A methionine in a loop just past the end of a helix marks this site on a TIGR03899 family protein from Photobacterium. Nearby helices offer a mix of hydrophobic and positively charged side chains, and the binder is a nanobody. All structures and binding effects here are computed estimates that only experiments could confirm.

Target: MTNKVESIDKPIENSRALGVLKTFTDSKNKMKSIAEKYAIDGEINNTQERTLKERLQVRLQKKQQQEQSNLEQIIKQAYNQCNDETARDPDPDWLVRFIEMAQQIHTPSMQKLWAKILKQEIIQPGSVSLRTLKILLSMTHREAALFQKSPDSYLLHW

Starting nanobody: EVQLVESGGGLVQAGGSLRLSCAASGFTSNDIVMYWYRQAPGKEREWVAAILGSGITFYADSVKGRFTISRDNSKNTVYLQMNSLKPEDTAVYYCNVKEYGDSDTLYSYWGQGTQVTVSS

Numbering runs sequentially along each chain, without an antibody scheme. The methionine is target M139, initially contacted by binder Y35 and W47. Each candidate is built from and compared with the template, the best design so far. Replacements are always in the binder.

## Candidate 1

Would you estimate that D31→N in CDR1 with I56→V in CDR2 improves, impairs or maintains binding?

Result: It likely impairs binding. In the template, D31 hydrogen-bonds to target S129, and I56 rests against target I117 and Q120. The candidate cannot be placed reliably. Valine's shorter reach may matter, but the pair does not separate the two effects.

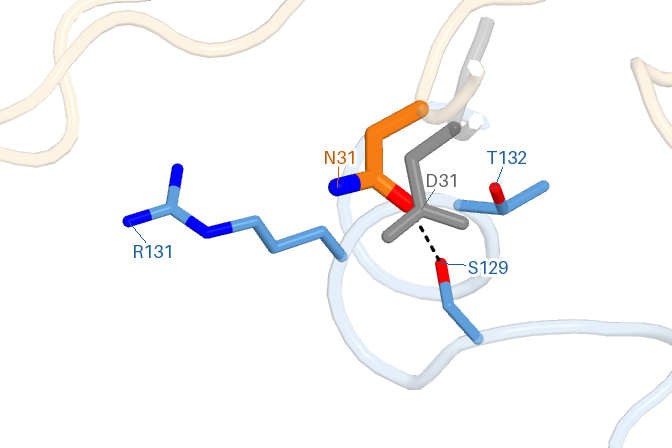
D31→N near target S129, R131 and T132, with the old side chain gray, the new one orange and target residues blue. Throughout, dashed lines are the polar contacts of just the one model drawn; the text follows the consensus of the predictions, so the two can differ.

## Candidate 2

How does D31→N look for binding when paired with Y109→F in CDR3?

Result: Unremarkable, with predicted binding about the same. In a shifted pose, N31 keeps the hydrogen bond to target S129 and also meets R131, while F109 reaches target S153, where tyrosine had no stable contact. Position 31 seems not to need its charge, which casts suspicion on I56→V in candidate 1. The template stays.

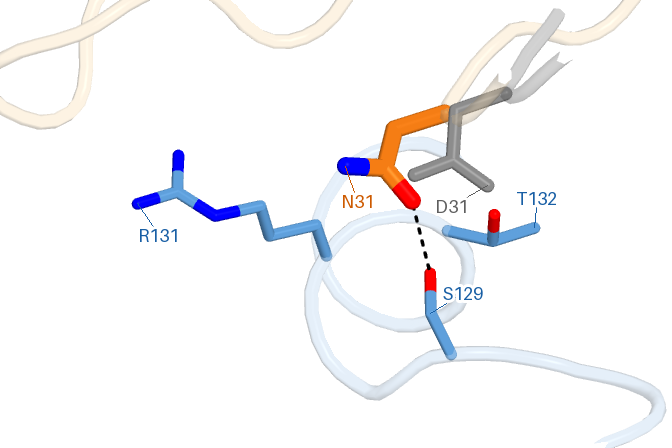
D31→N beside target S129, R131 and T132.

## Candidate 3

Could K98→Y in CDR3 give the binder a tighter hold?

Result: No, the predicted hold stays similar. K98 only grazes target I135 and L146. The tyrosine variant has no dependable pose, so its contacts cannot explain the tie, and it is set aside.

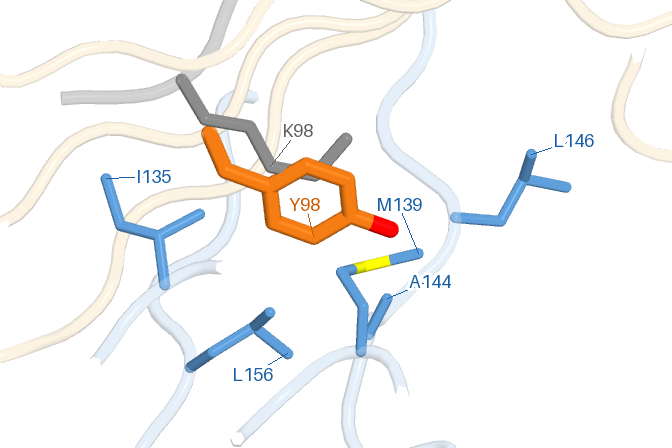
K98→Y among target I135, M139 and L146.

## Candidate 4

Is the CDR2 variant T57→S going to bind worse?

Result: No, it is predicted to bind better. T57 makes a backbone hydrogen bond with target K116, whereas S57 only brushes that lysine in a shifted pose. Dropping a methyl group may let the loop settle differently, but the contacts do not explain the gain. S57 joins the template.

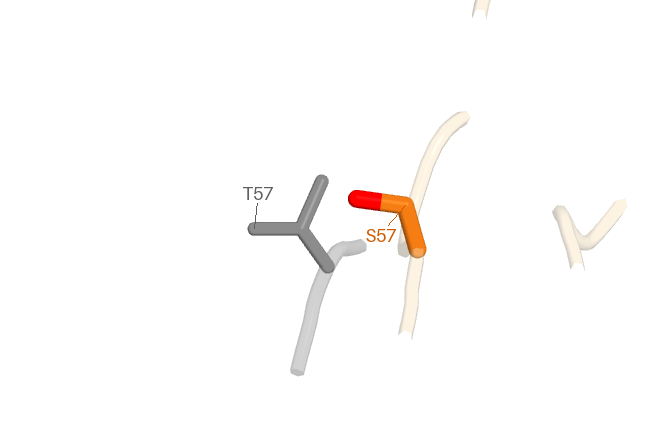
T57→S, with no target residue near enough to draw.

## Candidate 5

Does a variant with I32→Y, I56→G, F58→L and E99→D bind less well than the template?

Result: Yes, far less well in the prediction, and without a reliable pose. Binder I32 and E99 hardly touch target I135, but I56 covers target I117 and Q120, and F58 covers M110, L113 and M139. Trimming both CDR2 side chains plausibly removes hydrophobic support, though no single replacement can be blamed.

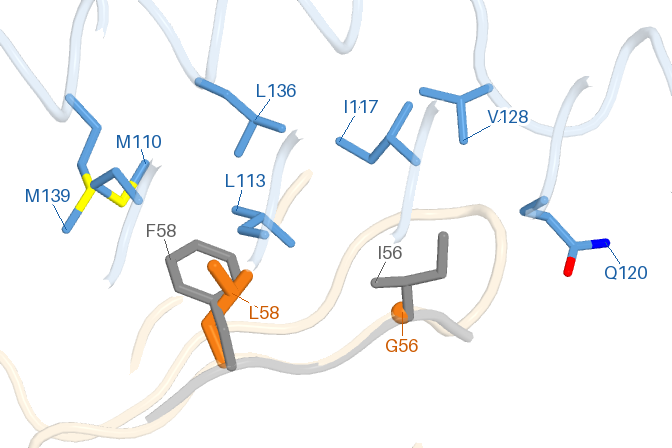
F58→L and I56→G, laid onto the earlier pose, near target M110, L113, I117, Q120 and M139.

## Candidate 6

Is binding enhanced by K98→L with Y100→W in CDR3?

Result: No, predicted binding is greatly diminished. K98 skims target I135, while the Y100 ring lies against K134 and I135. The larger tryptophan may fit poorly, or the lost charge may matter; the pose is too uncertain to tell.

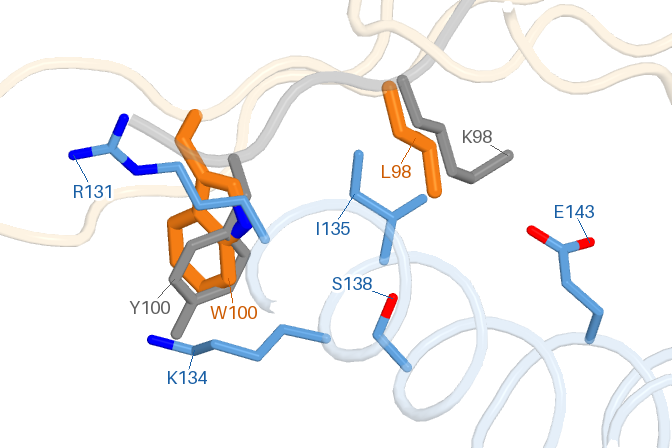
Y100→W and K98→L, laid onto the earlier pose, near target K134, I135 and E143.

## Candidate 7

Would D102→E in CDR3 improve, impair or maintain binding?

Result: It likely maintains binding. D102 forms a salt bridge with target R131, but the longer glutamate scarcely touches it in a shifted pose. That bridge appears dispensable, and the template is unchanged.

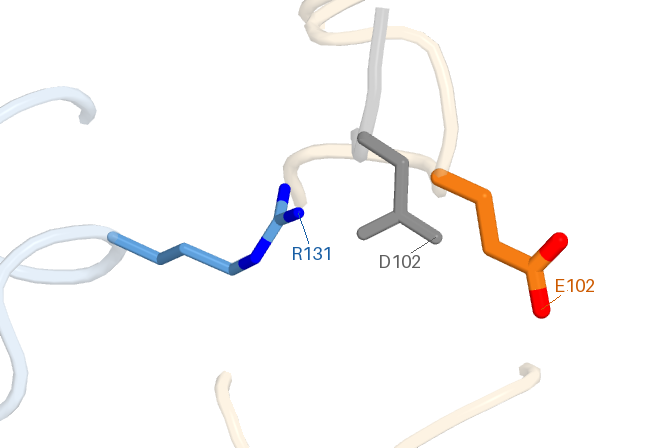
D102→E near target R131, with the old binder laid onto the new pose.

## Candidate 8

What is the outlook for binding with F58→Q in CDR2?

Result: Promising, as predicted binding improves. Phenylalanine lies against target M110, L113 and M139. Glutamine keeps L113, and its polar amide hydrogen-bonds to the backbone of target S109.

The pose shifts, giving up the bridge from binder D102 to R131 but engaging the framework. Binder Y37 bonds to the target's T140 backbone, R45 pairs backbones with E143, and W47 reaches S109. The benefit may come from this reseating as much as from the amide. Q58 is kept.

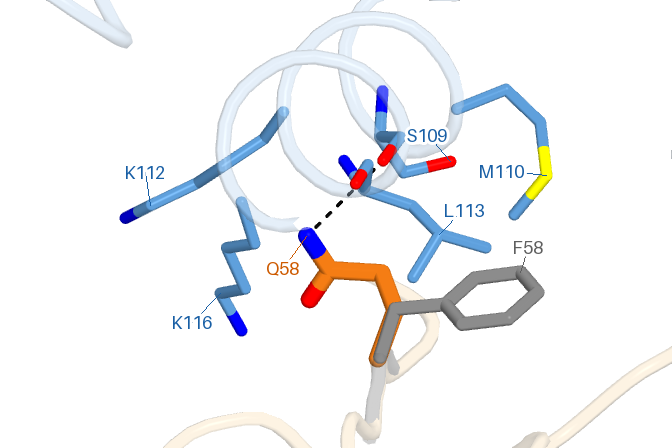
F58→Q near target S109, M110 and L113, with the old binder laid onto the new pose.

## Candidate 9

Could V33→S in CDR1 with Y107→H in CDR3 tighten the hold?

Result: No, the predicted hold is much looser, and no trustworthy pose emerges. V33 sits on target I135 and L136, whereas Y107 has no lasting contact. A small polar serine facing those hydrophobic residues is the likelier cause, though it is not tested alone.

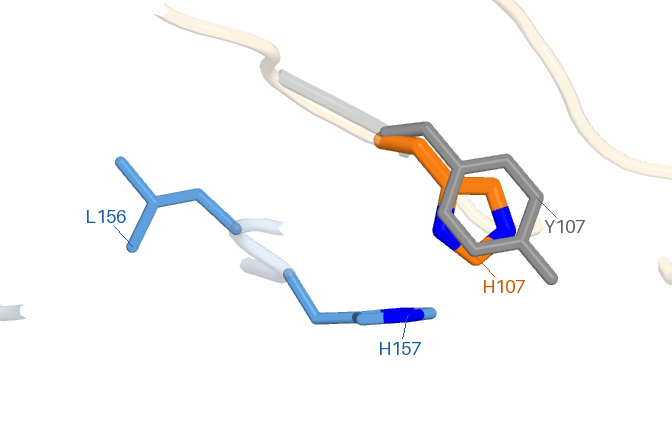
Y107→H, laid onto the earlier pose, near target L156 and H157.

## Candidate 10

Will binding be worse with Y35→F in CDR1 and Y59→Q in CDR2?

Result: No, it is expected to be better. Without the hydroxyl, F35 contacts target I135 as well as M139, a nonpolar setting that should suit it. Position 59 only grazes target S109 either way, while binder Q58 moves its hydrogen bond from S109 to K116. The credit belongs to the pair, and both enter the template.

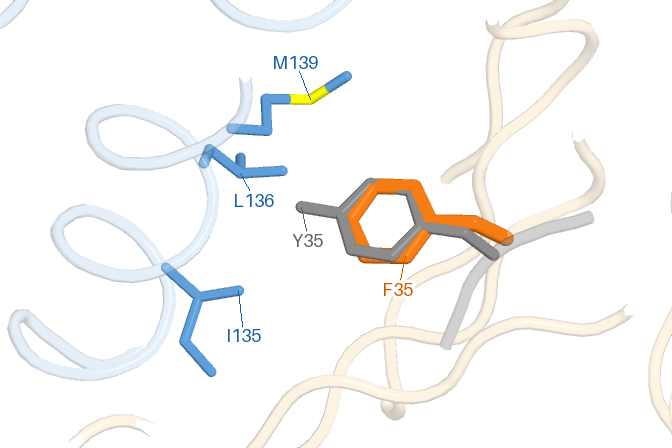
Y35→F beside target I135, L136 and M139.

## Candidate 11

Does the variant with I32→M and I56→Y bind less well?

Result: Yes, less well by prediction. M32 loses a faint contact with target I135. Y56 hydrogen-bonds to target Q120 and reaches V128, but gives up isoleucine's packing against K116 and I117. The new bond may not repay that loss.

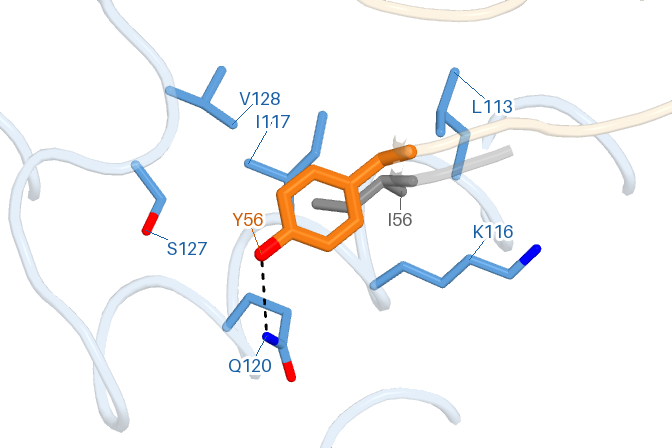
I56→Y near target K116, I117, Q120 and V128.

## Candidate 12

Do F35→Y, S54→R, S57→G and Y100→E together enhance binding?

Result: No, computed binding falls sharply, and the pose is unresolved. The set restores the hydroxyl near target I135 and M139, puts a large arginine where serine skims S127 and V128, and loosens the backbone that bonds to K116. It also removes the ring lying on target R131, K134 and I135. Any of these could contribute.

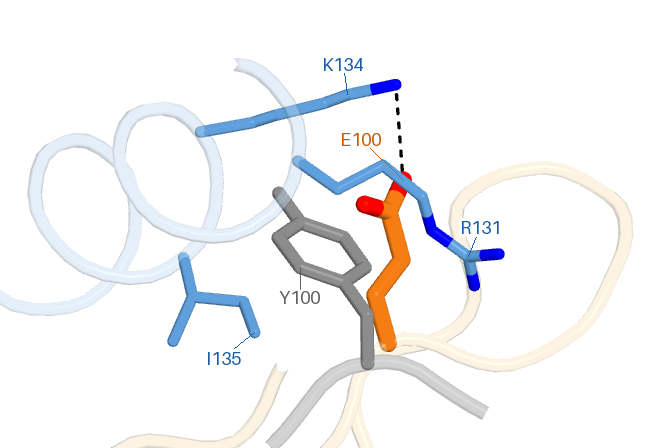
Y100→E near target R131, K134 and I135.

## Candidate 13

What is your estimate for I32→Y alone: improved, impaired or maintained binding?

Result: Likely maintained. Both side chains just brush target I135, and losing binder D31's contact with R131 has little apparent cost. This suggests I32→Y is not the main trouble in candidate 5. It is not adopted.

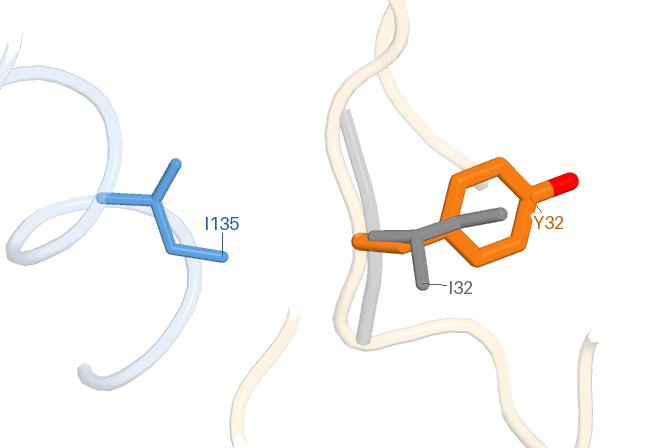
I32→Y near target I135.

## Candidate 14

How does Y107→E look for binding?

Result: Unremarkable, with modelled binding unchanged. In this template, tyrosine rests on target H157, while glutamate finds no stable partner. That contact seems to add little, and the template stands.

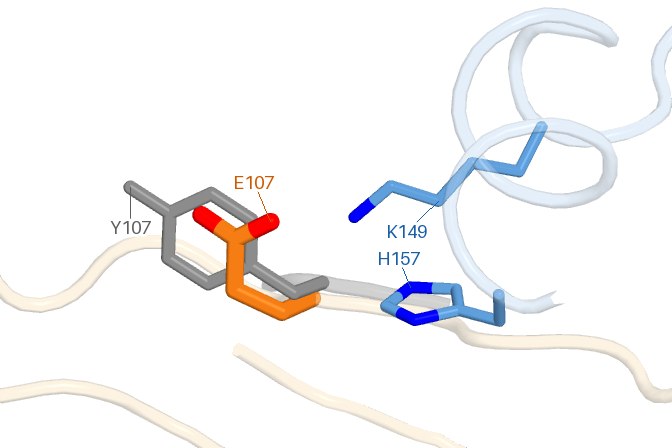
Y107→E near target K149 and H157.

## Candidate 15

Could E99→Q in CDR3 give a tighter hold?

Result: No, the expected hold is similar. Acid and amide alike only skim target I135, so the charge appears unimportant. The template keeps E99.

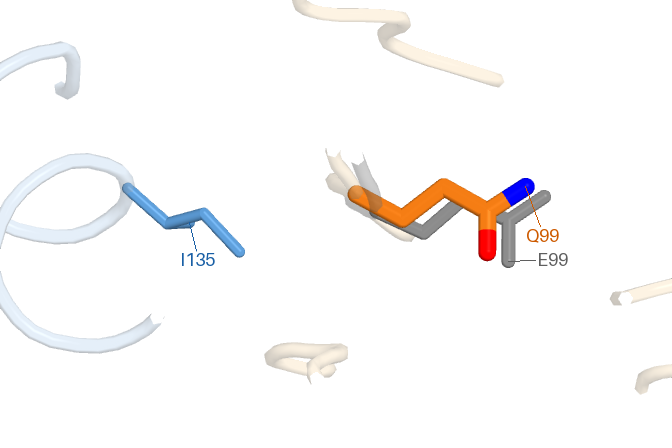
E99→Q near target I135.

## Candidate 16

Is a variant with L52→I, S54→T, I56→T and Y100→D going to bind worse?

Result: Yes, it is predicted to be far worse. In a shifted pose, D100 forms salt bridges with target R131 and K134, T54 pairs backbones with S127, and binder Q58 gains hydrogen bonds. However, I52 loses target T132, and T56 loses I117 and Q120. Binder F35 also leaves I135, and W47 leaves S109 and M110. The added polar contacts apparently cannot make up for the lost packing.

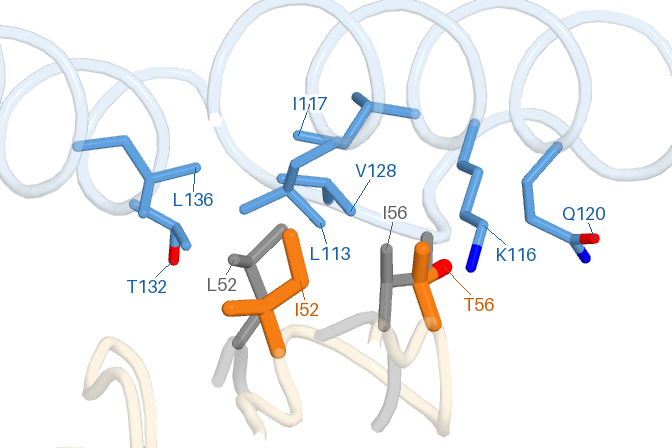
L52→I and I56→T near target I117, Q120, V128, T132 and L136.

## Candidate 17

Do I56→P, G101→L, D104→E and Y107→F make the nanobody bind less well?

Result: Yes, predicted binding is weaker. P56 retains target I117 and Q120 but loses K116. L101 and E104 drop faint contacts around target R131, and F107 moves from H157 to L155. Binder S54 gains hydrogen bonds to Q120 and S127, evidently not enough. Proline and the loss of glycine may both constrain the loops unhelpfully.

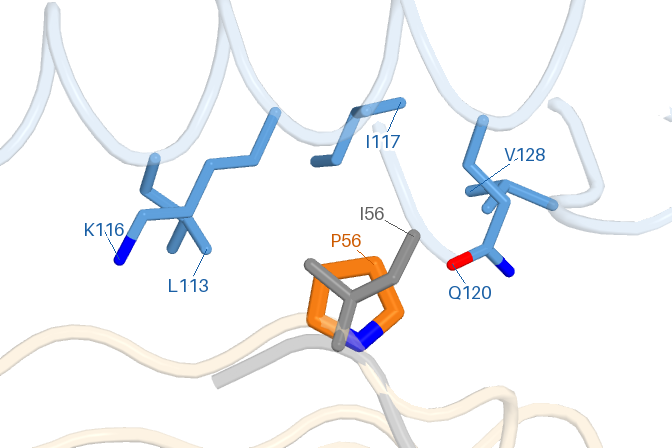
I56→P near target K116, I117 and Q120.

## Candidate 18

Is binding enhanced by I32→G, S57→E, E99→Q and Y107→E?

Result: Yes, enhanced in the prediction. E57 keeps the backbone hydrogen bond to target K116 and adds a salt bridge to it. G32 and Q99 still only graze target I135, and E107 lets go of H157. Binder D31 trades its R131 contact for a backbone bond with T132, and framework D61 bonds to the S109 backbone.

Since E99→Q and Y107→E each change little alone, the new bridge is a plausible cause, but it is not separated from I32→G. All four are kept.

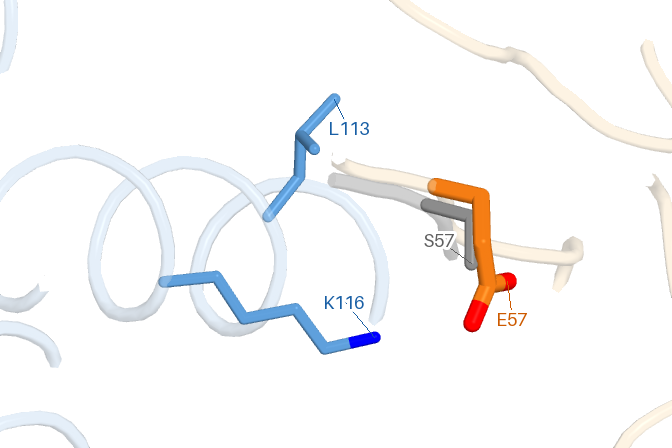
S57→E near target L113 and K116.

## What the target favors

Candidate 18 is the best design overall, with a confidently modelled interface and far better predicted binding than the start. It carries I32→G, Y35→F, T57→E, F58→Q, Y59→Q, E99→Q and Y107→E.

Final nanobody: EVQLVESGGGLVQAGGSLRLSCAASGFTSNDGVMFWYRQAPGKEREWVAAILGSGIEQQADSVKGRFTISRDNSKNTVYLQMNSLKPEDTAVYYCNVKQYGDSDTLESYWGQGTQVTVSS

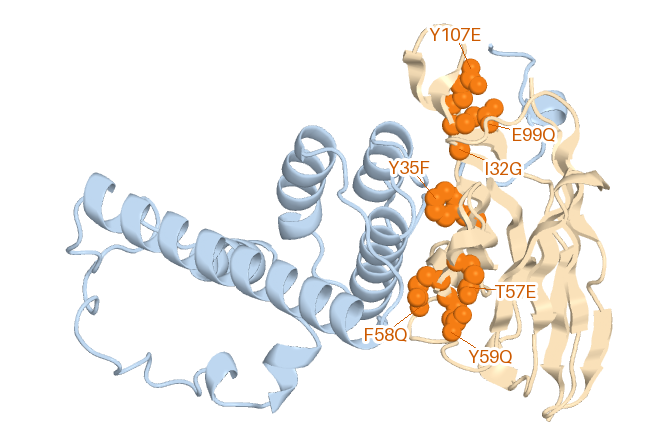
The final complex, target pale blue and binder pale orange, with side chains that differ from the start as orange spheres.

The predictions favor hydrophobic cover for target I117, V128, I135, L136 and M139, supplied by binder V33, F35, W47, L52, I56 and Y100. Around it they favor polar partners: an acid at binder 57 and an amide at 58 for target K116, and a hydrogen-bonding side chain at 31 for S129. Framework Y37, R45, W47 and D61 add bonds to the target backbone. Binder positions 32, 99 and 107 appear tolerant.

The predictions argue against making V33 polar or replacing I56 or Y100. Every candidate that does so fares worse, although always alongside other replacements. Above all, they discourage trading hydrophobic packing for extra hydrogen bonds or salt bridges.